Side chains at the interface of a minibinder and a DUF3024 protein

We began with an 81-residue minibinder that laid three helices and their adjoining loops against its target, a DUF3024 domain-containing protein from Paenibacillaceae. Every structure and binding effect you will meet here was predicted by computer, and none was measured.

This was the target: MLDAFTKKRIEKILENYIEKKIPEHLKNEFEIHYKFRGDTVTLSQERPGYMGRRFEYPIAQLRLQESYWKVYWQDSKKKWNFIDDIKPNKDFEKQLIEIDRNDVFWV

And this was the starting design: SIEFDTPEEARAVKRKLFPIIMKIMEKLKKYKPFPGLDETTAKFLVSSVAQEPELLLERLISILGKEFSEEEIRKAYDEVQ

In silico complex, binder last:
């Protein structure tokens, strides 16, 4: 289970990542949000979707399991599946880099 | 809309859309330079339309309409089709 100190450090990493992720000319269109639930962090994008209405779209989920961050992708049935081309890693920030590099997640 | 059962399906659609969007953006560069005509913007566009590719023109206008006229965007889009 994430302790409060580690959670605060990860929140800071996420806030910096999000701030740098969206170019200025896209900030009217796109927002990126994160949410913790236990040992799980879910990244989502808020943007226009069906009929121009804004919706929250999942991007990726990171789960801390046995000291390793595992990256998950959501399928059409709303189930989160491990994505096997991103190796589990103790370094949370490295997993964000791997998400950016993987065209499954292109935000 | 298109729903993806596997990462491979999502990759396939995105890999087809990315070069199309890059070509549209190359056409737009002929009207004026704009730093936002870059790979980062293309990736956001791909992500925003991968499940709704029929909405690409609308998203181009929404995202790039402050910098290019709707007519310029439509022409660039039509030239790539």

The binder's opening loop ran past target Ser76, and its first helix offered Arg11 and Arg15 to an acidic patch formed by target Asp85 and Asp103. From the second helix, binder Phe44 reached in among target Ile22, Pro23, Leu26 and Phe30. The third helix lay near target Glu29 and Pro48. A script chose mutations and applied them to the best design so far, which I will call the baseline.

The first design combined Gln51→Arg, in a loop, with Ser62→Gln, in the third helix. Taken together, they were predicted to favor binding. Binder Gln51 had only grazed target Tyr57, whereas arginine rested against it, despite the like charge of target Arg47 nearby. Binder Gln62 kept the hydrogen bond to target Glu29 and added close contact with that residue and Pro48. Either longer side chain could have helped, and both entered the baseline.

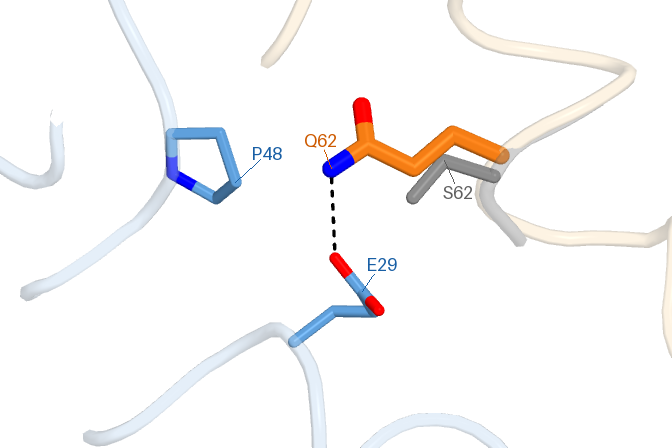
Ser62→Gln beside target Glu29 and Pro48, with the old side chain in gray, the new one in orange and the target's residues in blue. The close-ups each come from a single predicted structure, whose polar contacts are dashed; the text goes by what most predictions agree on, which may be fewer bonds.

Next came Pro7→Val, in the first helix, and its predicted affinity trailed that of the baseline. Valine touched target Trp73 and Val104 just as proline had, so the local contacts did not explain the result. Farther along the helix, binder Arg11 lost its salt bridge to target Asp103. Proline stayed.

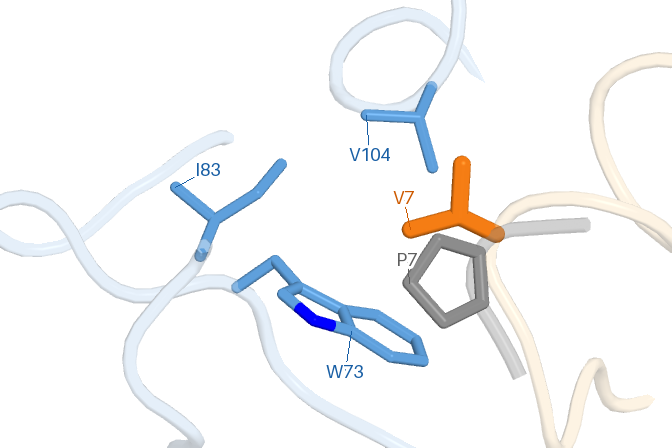
Pro7→Val among target Trp73, Ile83 and Val104.

With Asp5→Asn and Ser48→Glu, computed binding strength was far lower than for the baseline. In the opening loop, asparagine preserved the hydrogen bond to target Ser76. In the second helix, glutamate traded serine's contact with target Phe30 for a salt bridge to target Arg47. Placing a charge beside a hydrophobic patch may have cost more than the bridge returned, though neither mutation was tested alone. Both were dropped.

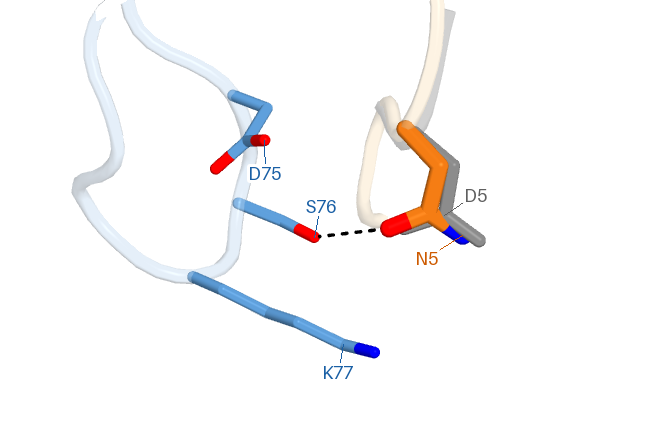
Asp5→Asn near target Asp75, Ser76 and Lys77.

If Phe4→Gln was made, recognition of the target was expected to deteriorate. This loop residue kept its backbone pairing with target Ser76 and even added a hydrogen bond there. Elsewhere, however, binder Arg51 left target Tyr57, and binder Gln62 lost its hydrogen bond to target Glu29. The aromatic ring may have helped seat the binder as a whole, and it was retained.

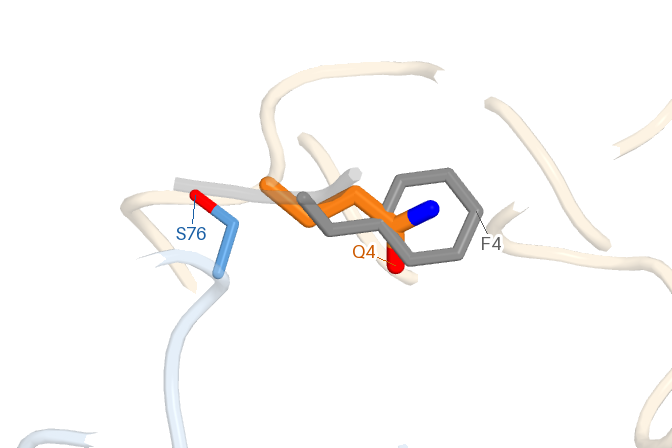
Phe4→Gln beside target Ser76.

Following Thr41→Trp and Arg51→Lys, the binder was predicted to bind much more weakly. On the second helix, threonine's hydrogen bond to target His25 gave way to a bulky ring leaning on target His25 and Leu26. The lysine met target Val107 instead of Tyr57. Either loss could have mattered, and the baseline stood.

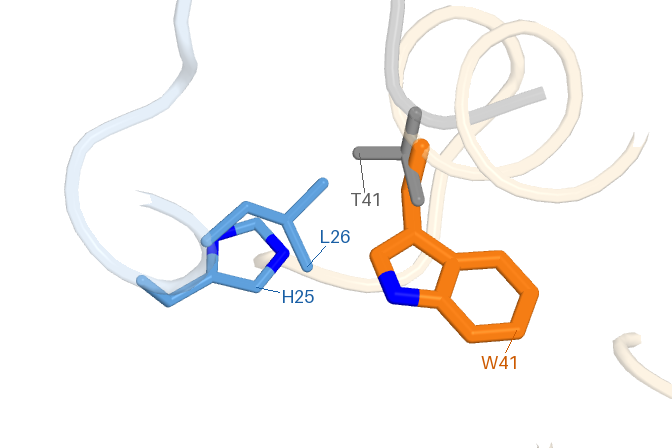
Thr41→Trp with target His25 and Leu26.

For Arg59→Lys with Ile63→Val, both in the third helix, the prediction was a far looser binder than the baseline. Lysine moved a hydrogen bond from the backbone of target Gly49 to that of Pro48, and valine only skimmed target Phe30, where isoleucine had sat firmly. Binder Arg51 also lost contact with target Tyr57. The pair was discarded, a reminder that even conservative substitutions change reach and shape.

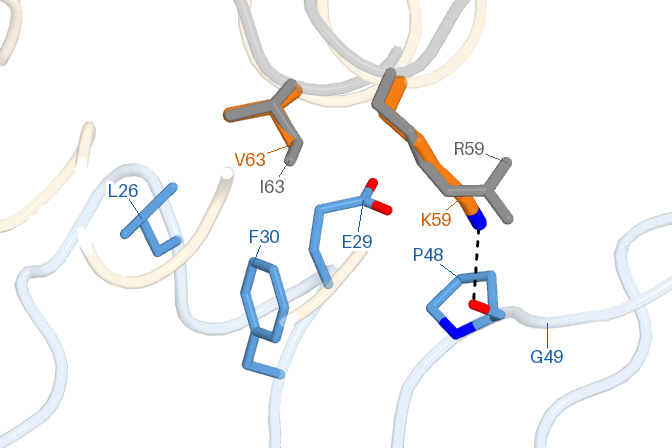
Arg59→Lys and Ile63→Val with target Leu26, Glu29, Phe30, Pro48 and Gly49.

Taken as a pair, Phe44→Ile and Glu52→Arg were computed to disfavor binding strongly. Isoleucine still reached target Pro23, Leu26 and Phe30, but gave up Lys21 and Ile22, which the ring had also covered. In the loop, arginine settled against target Tyr50, which glutamate had hardly reached. Poorer filling of the hydrophobic patch was a plausible cause, although the charge reversal could also have contributed. Neither was kept.

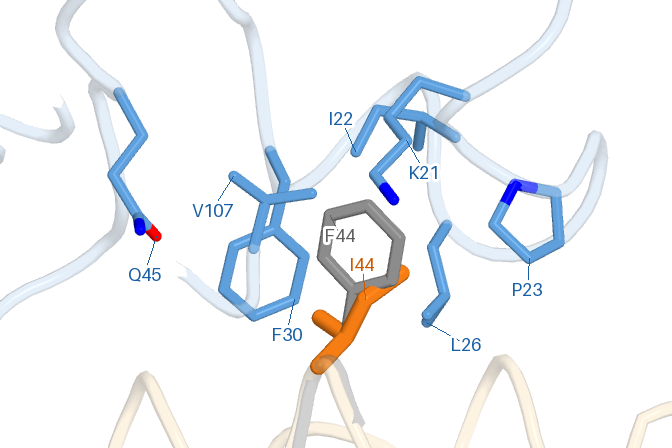
Phe44→Ile among target Lys21, Ile22, Pro23, Leu26 and Phe30.

The modelled affinity conferred by Thr6→Asp fell short of the baseline's. Threonine, in the opening loop, had merely brushed target Trp73, and aspartate found no lasting partner. So small a change in contacts offered little explanation, and threonine remained.

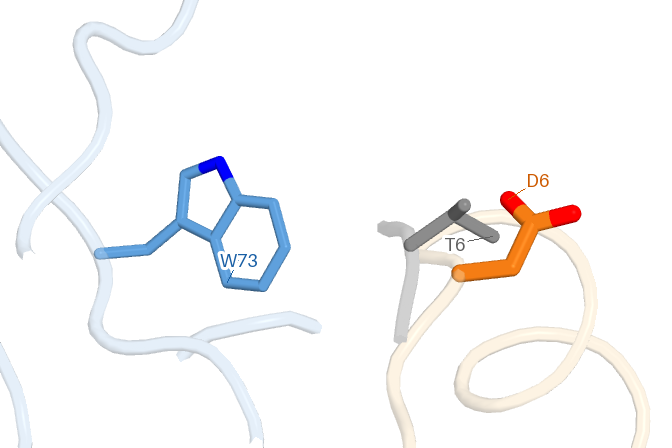
Thr6→Asp near target Trp73.

Predicted binding strength for the design with Val46→Ile and Ile63→Ala was lower than for the baseline. On the second helix, valine had touched target Trp106, but the larger isoleucine made no consistent contact. On the third, alanine lost the contact with target Phe30. Each mutation thus gave up a hydrophobic contact, and both were set aside.

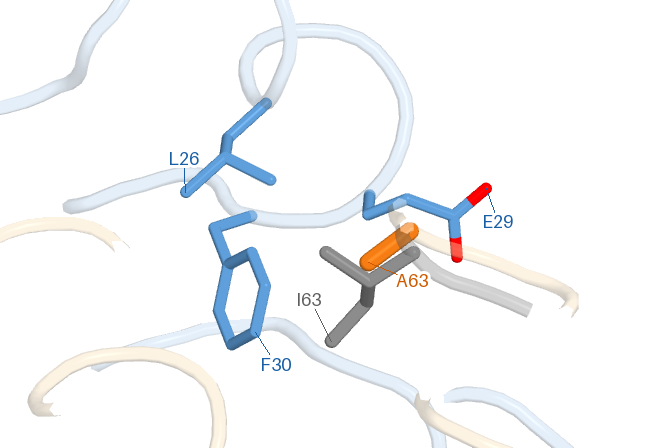
Ile63→Ala near target Leu26, Glu29 and Phe30.

With Phe18→Ile and Phe44→Val in place, recognition was expected to worsen. Binder Phe18, in the first helix, had lain against target Trp106, and isoleucine did not hold that contact. Binder Val44 kept target Ile22, Leu26 and Phe30 but lost Lys21 and Pro23. Small branched side chains apparently could not span what the rings had, though their separate costs were unknown. Both phenylalanines stayed.

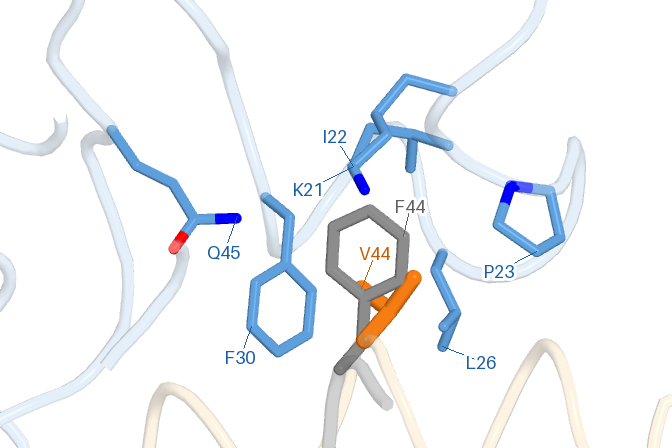
Phe44→Val among target Lys21, Ile22, Pro23, Leu26 and Phe30.

After Arg51→Trp, the modelled binder held the target more weakly. Tryptophan removed the like-charge pairing with target Arg47, but it also abandoned target Tyr57 and turned toward Ser76. This suggested that arginine's fit against the tyrosine was worth more than relief from repulsion, and arginine was kept.

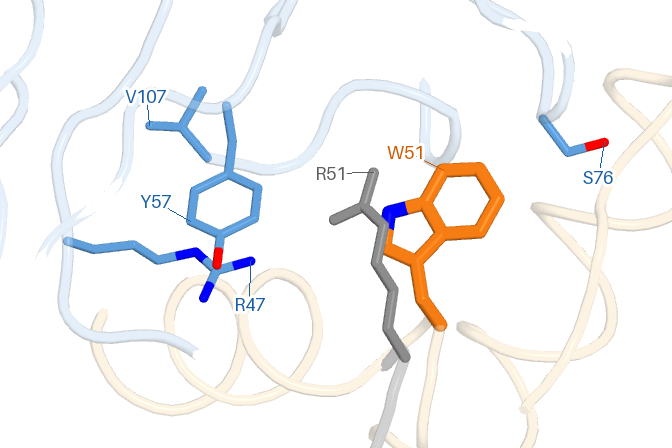
Arg51→Trp with target Arg47, Tyr57, Ser76 and Val107.

For Phe34→Gln with Phe44→Arg, the computed outcome was a much looser binder. In the baseline, loop residue Phe34 had rested on target His25, and binder Phe44 had covered the patch around target Leu26. The new design could not be placed reliably on the target, so I cannot describe its contacts. Replacing these rings with polar and charged groups may have removed the hydrophobic surface needed for docking. The baseline was unchanged.

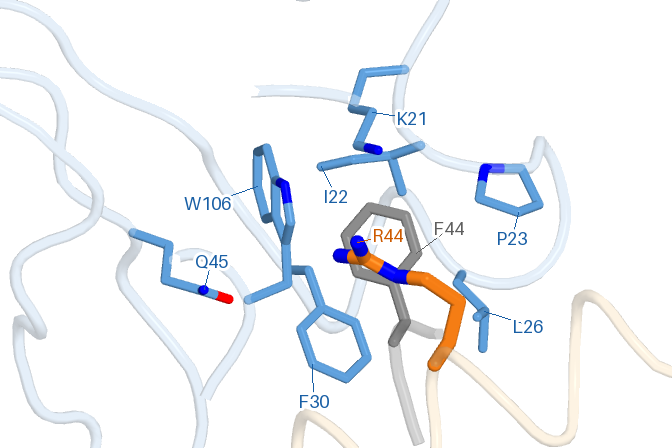
Phe44→Arg with target Lys21, Ile22, Pro23, Leu26 and Phe30.

Taken together, Ser48→Ala and Gln62→Arg were predicted to favor binding. Alanine kept serine's contact with target Phe30 while presenting a less polar surface. Arginine stayed against target Glu29 and Pro48, turned the hydrogen bond with Glu29 into a salt bridge, and bonded to the backbone of target Gly52, although it approached the positive target Arg54. Both changes made chemical sense, and neither could take sole credit. This design became the baseline.

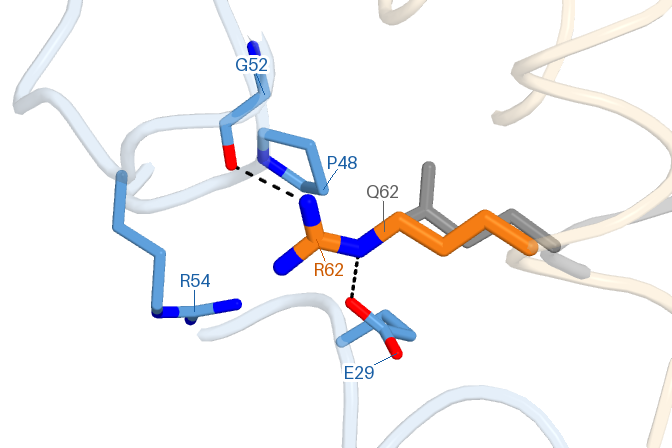
Gln62→Arg with target Glu29, Pro48, Gly52 and Arg54.

The affinity predicted for Arg51→Ala trailed that of the new baseline by a wide margin. Alanine lost target Tyr57 and found nothing in its place. Binder Glu52 also let go of target Tyr50, and binder Arg62 lost its bond to target Gly52, so the arginine may have steadied this whole side of the interface. It stayed.

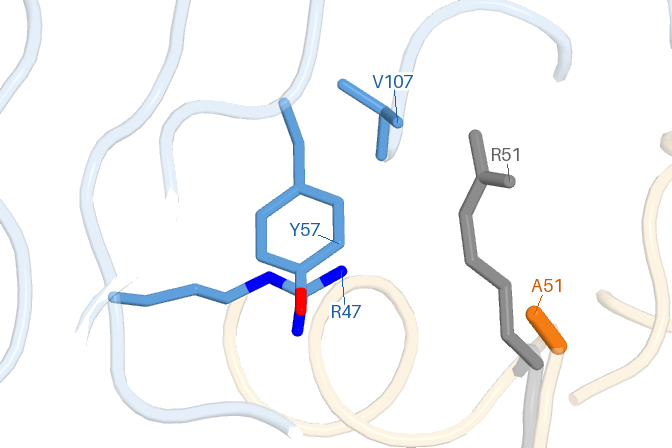
Arg51→Ala with target Arg47, Tyr57 and Val107.

For Lys14→Tyr, in the first helix, computed binding strength was higher than for the baseline. Lysine had touched target Trp106 and hydrogen-bonded to the backbone of target Asp103, Val104 and Trp106. Tyrosine gave up those bonds and laid its ring against target Asp103, Trp106 and Val107. A broad, flat surface seemed to suit this site better, even though binder Arg11 lost its salt bridge to target Asp103. Tyrosine joined the baseline.

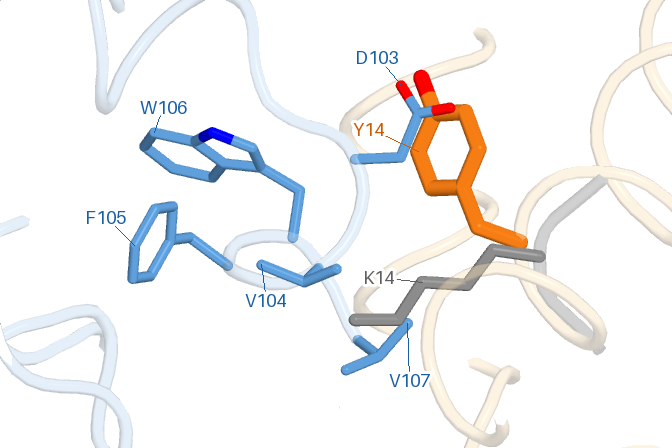
Lys14→Tyr along target Asp103, Val104, Phe105, Trp106 and Val107.

If Tyr14→Arg and Ala50→Lys were made, recognition was expected to deteriorate sharply. Arginine formed a salt bridge with target Asp103 but lost Trp106, while binder Arg15 lost its own bridge to that aspartate. In the loop, lysine kept alanine's contact with target Val107 and added a hydrogen bond to its backbone. The new polar contacts apparently did not repay the losses, and neither mutation was carried forward.

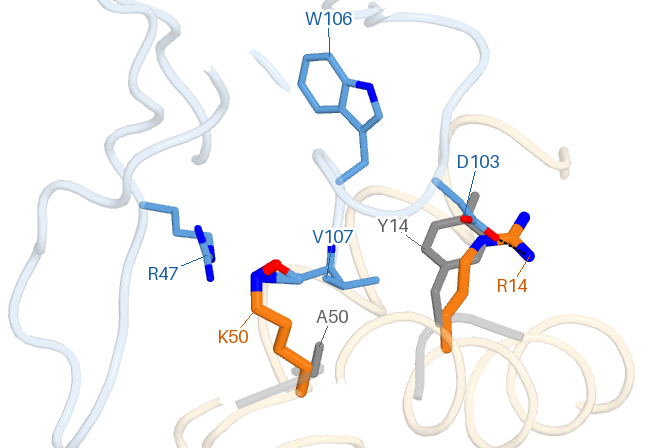
Tyr14→Arg and Ala50→Lys with target Arg47, Asp103, Trp106 and Val107.

Following Tyr14→Phe, the binder was predicted to bind about as strongly as before. Phenylalanine met target Asp103, Trp106 and Val107 just as tyrosine had, which suggested that the ring mattered more than the hydroxyl. Binder Lys43 lost contacts with target Asp100 and Trp106, but also escaped the like charge of target Lys21. The baseline kept tyrosine.

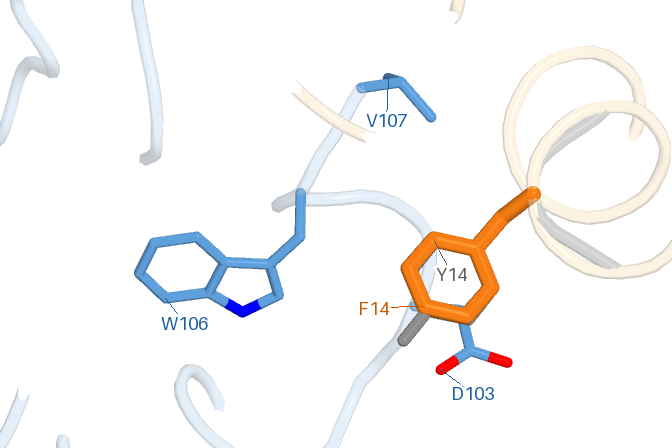
Tyr14→Phe beside target Asp103, Trp106 and Val107.

For Tyr14→Lys with Arg51→Asn, the prediction was a looser binder than the baseline. Lysine bonded to the backbone of target Val104 and still touched Val107, but lacked the ring's contacts with target Asp103 and Trp106. Asparagine lost target Tyr57 and only grazed Arg47. Both changes echoed earlier results at these positions, and neither was adopted.

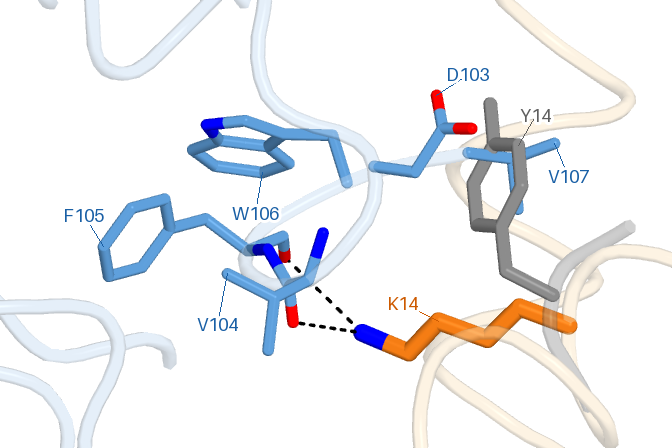
Tyr14→Lys along target Asp103, Val104, Phe105, Trp106 and Val107.

The best design overall therefore carried Lys14→Tyr, Ser48→Ala, Gln51→Arg and Ser62→Arg, the last by way of glutamine. It was predicted to bind far better than the starting design, with a confidently modelled interface.

This was its sequence: SIEFDTPEEARAVYRKLFPIIMKIMEKLKKYKPFPGLDETTAKFLVSAVAREPELLLERLIRILGKEFSEEEIRKAYDEVQ

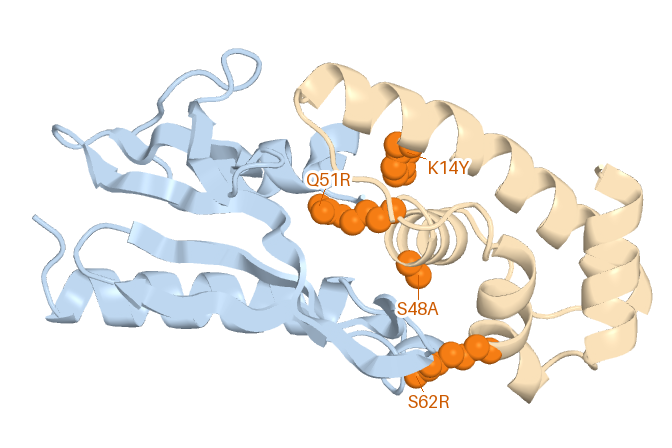
The whole final complex, with the target in pale blue, the binder in pale orange and the side chains that differ from the start as orange spheres.

So what did this target want from a binder? The clearest predictions favored an aromatic ring at binder position 14, either tyrosine or phenylalanine, against target Trp106 and Val107, and an arginine at binder position 51 against target Tyr57. Single mutations also supported keeping the binder's Phe4, Thr6 and Pro7, for less evident reasons.

The remaining advice came from paired mutations and was less certain. The predictions favored covering the target's hydrophobic patch from Ile22 to Phe30 with the binder's large Phe44, small Ala48 and branched Ile63. Around that patch, they favored binder Thr41 hydrogen-bonded to target His25, binder Arg59 reaching the backbone of target Gly49, and binder Arg62 paired with target Glu29.

The things to avoid were shrinking binder positions 44 and 63, putting a charge at 44 or 48, and replacing Arg51 merely because a like charge lay nearby. Nor was a new salt bridge enough: the predictions favored the design that added one while preserving its hydrophobic contacts, and went against those that traded such contacts away.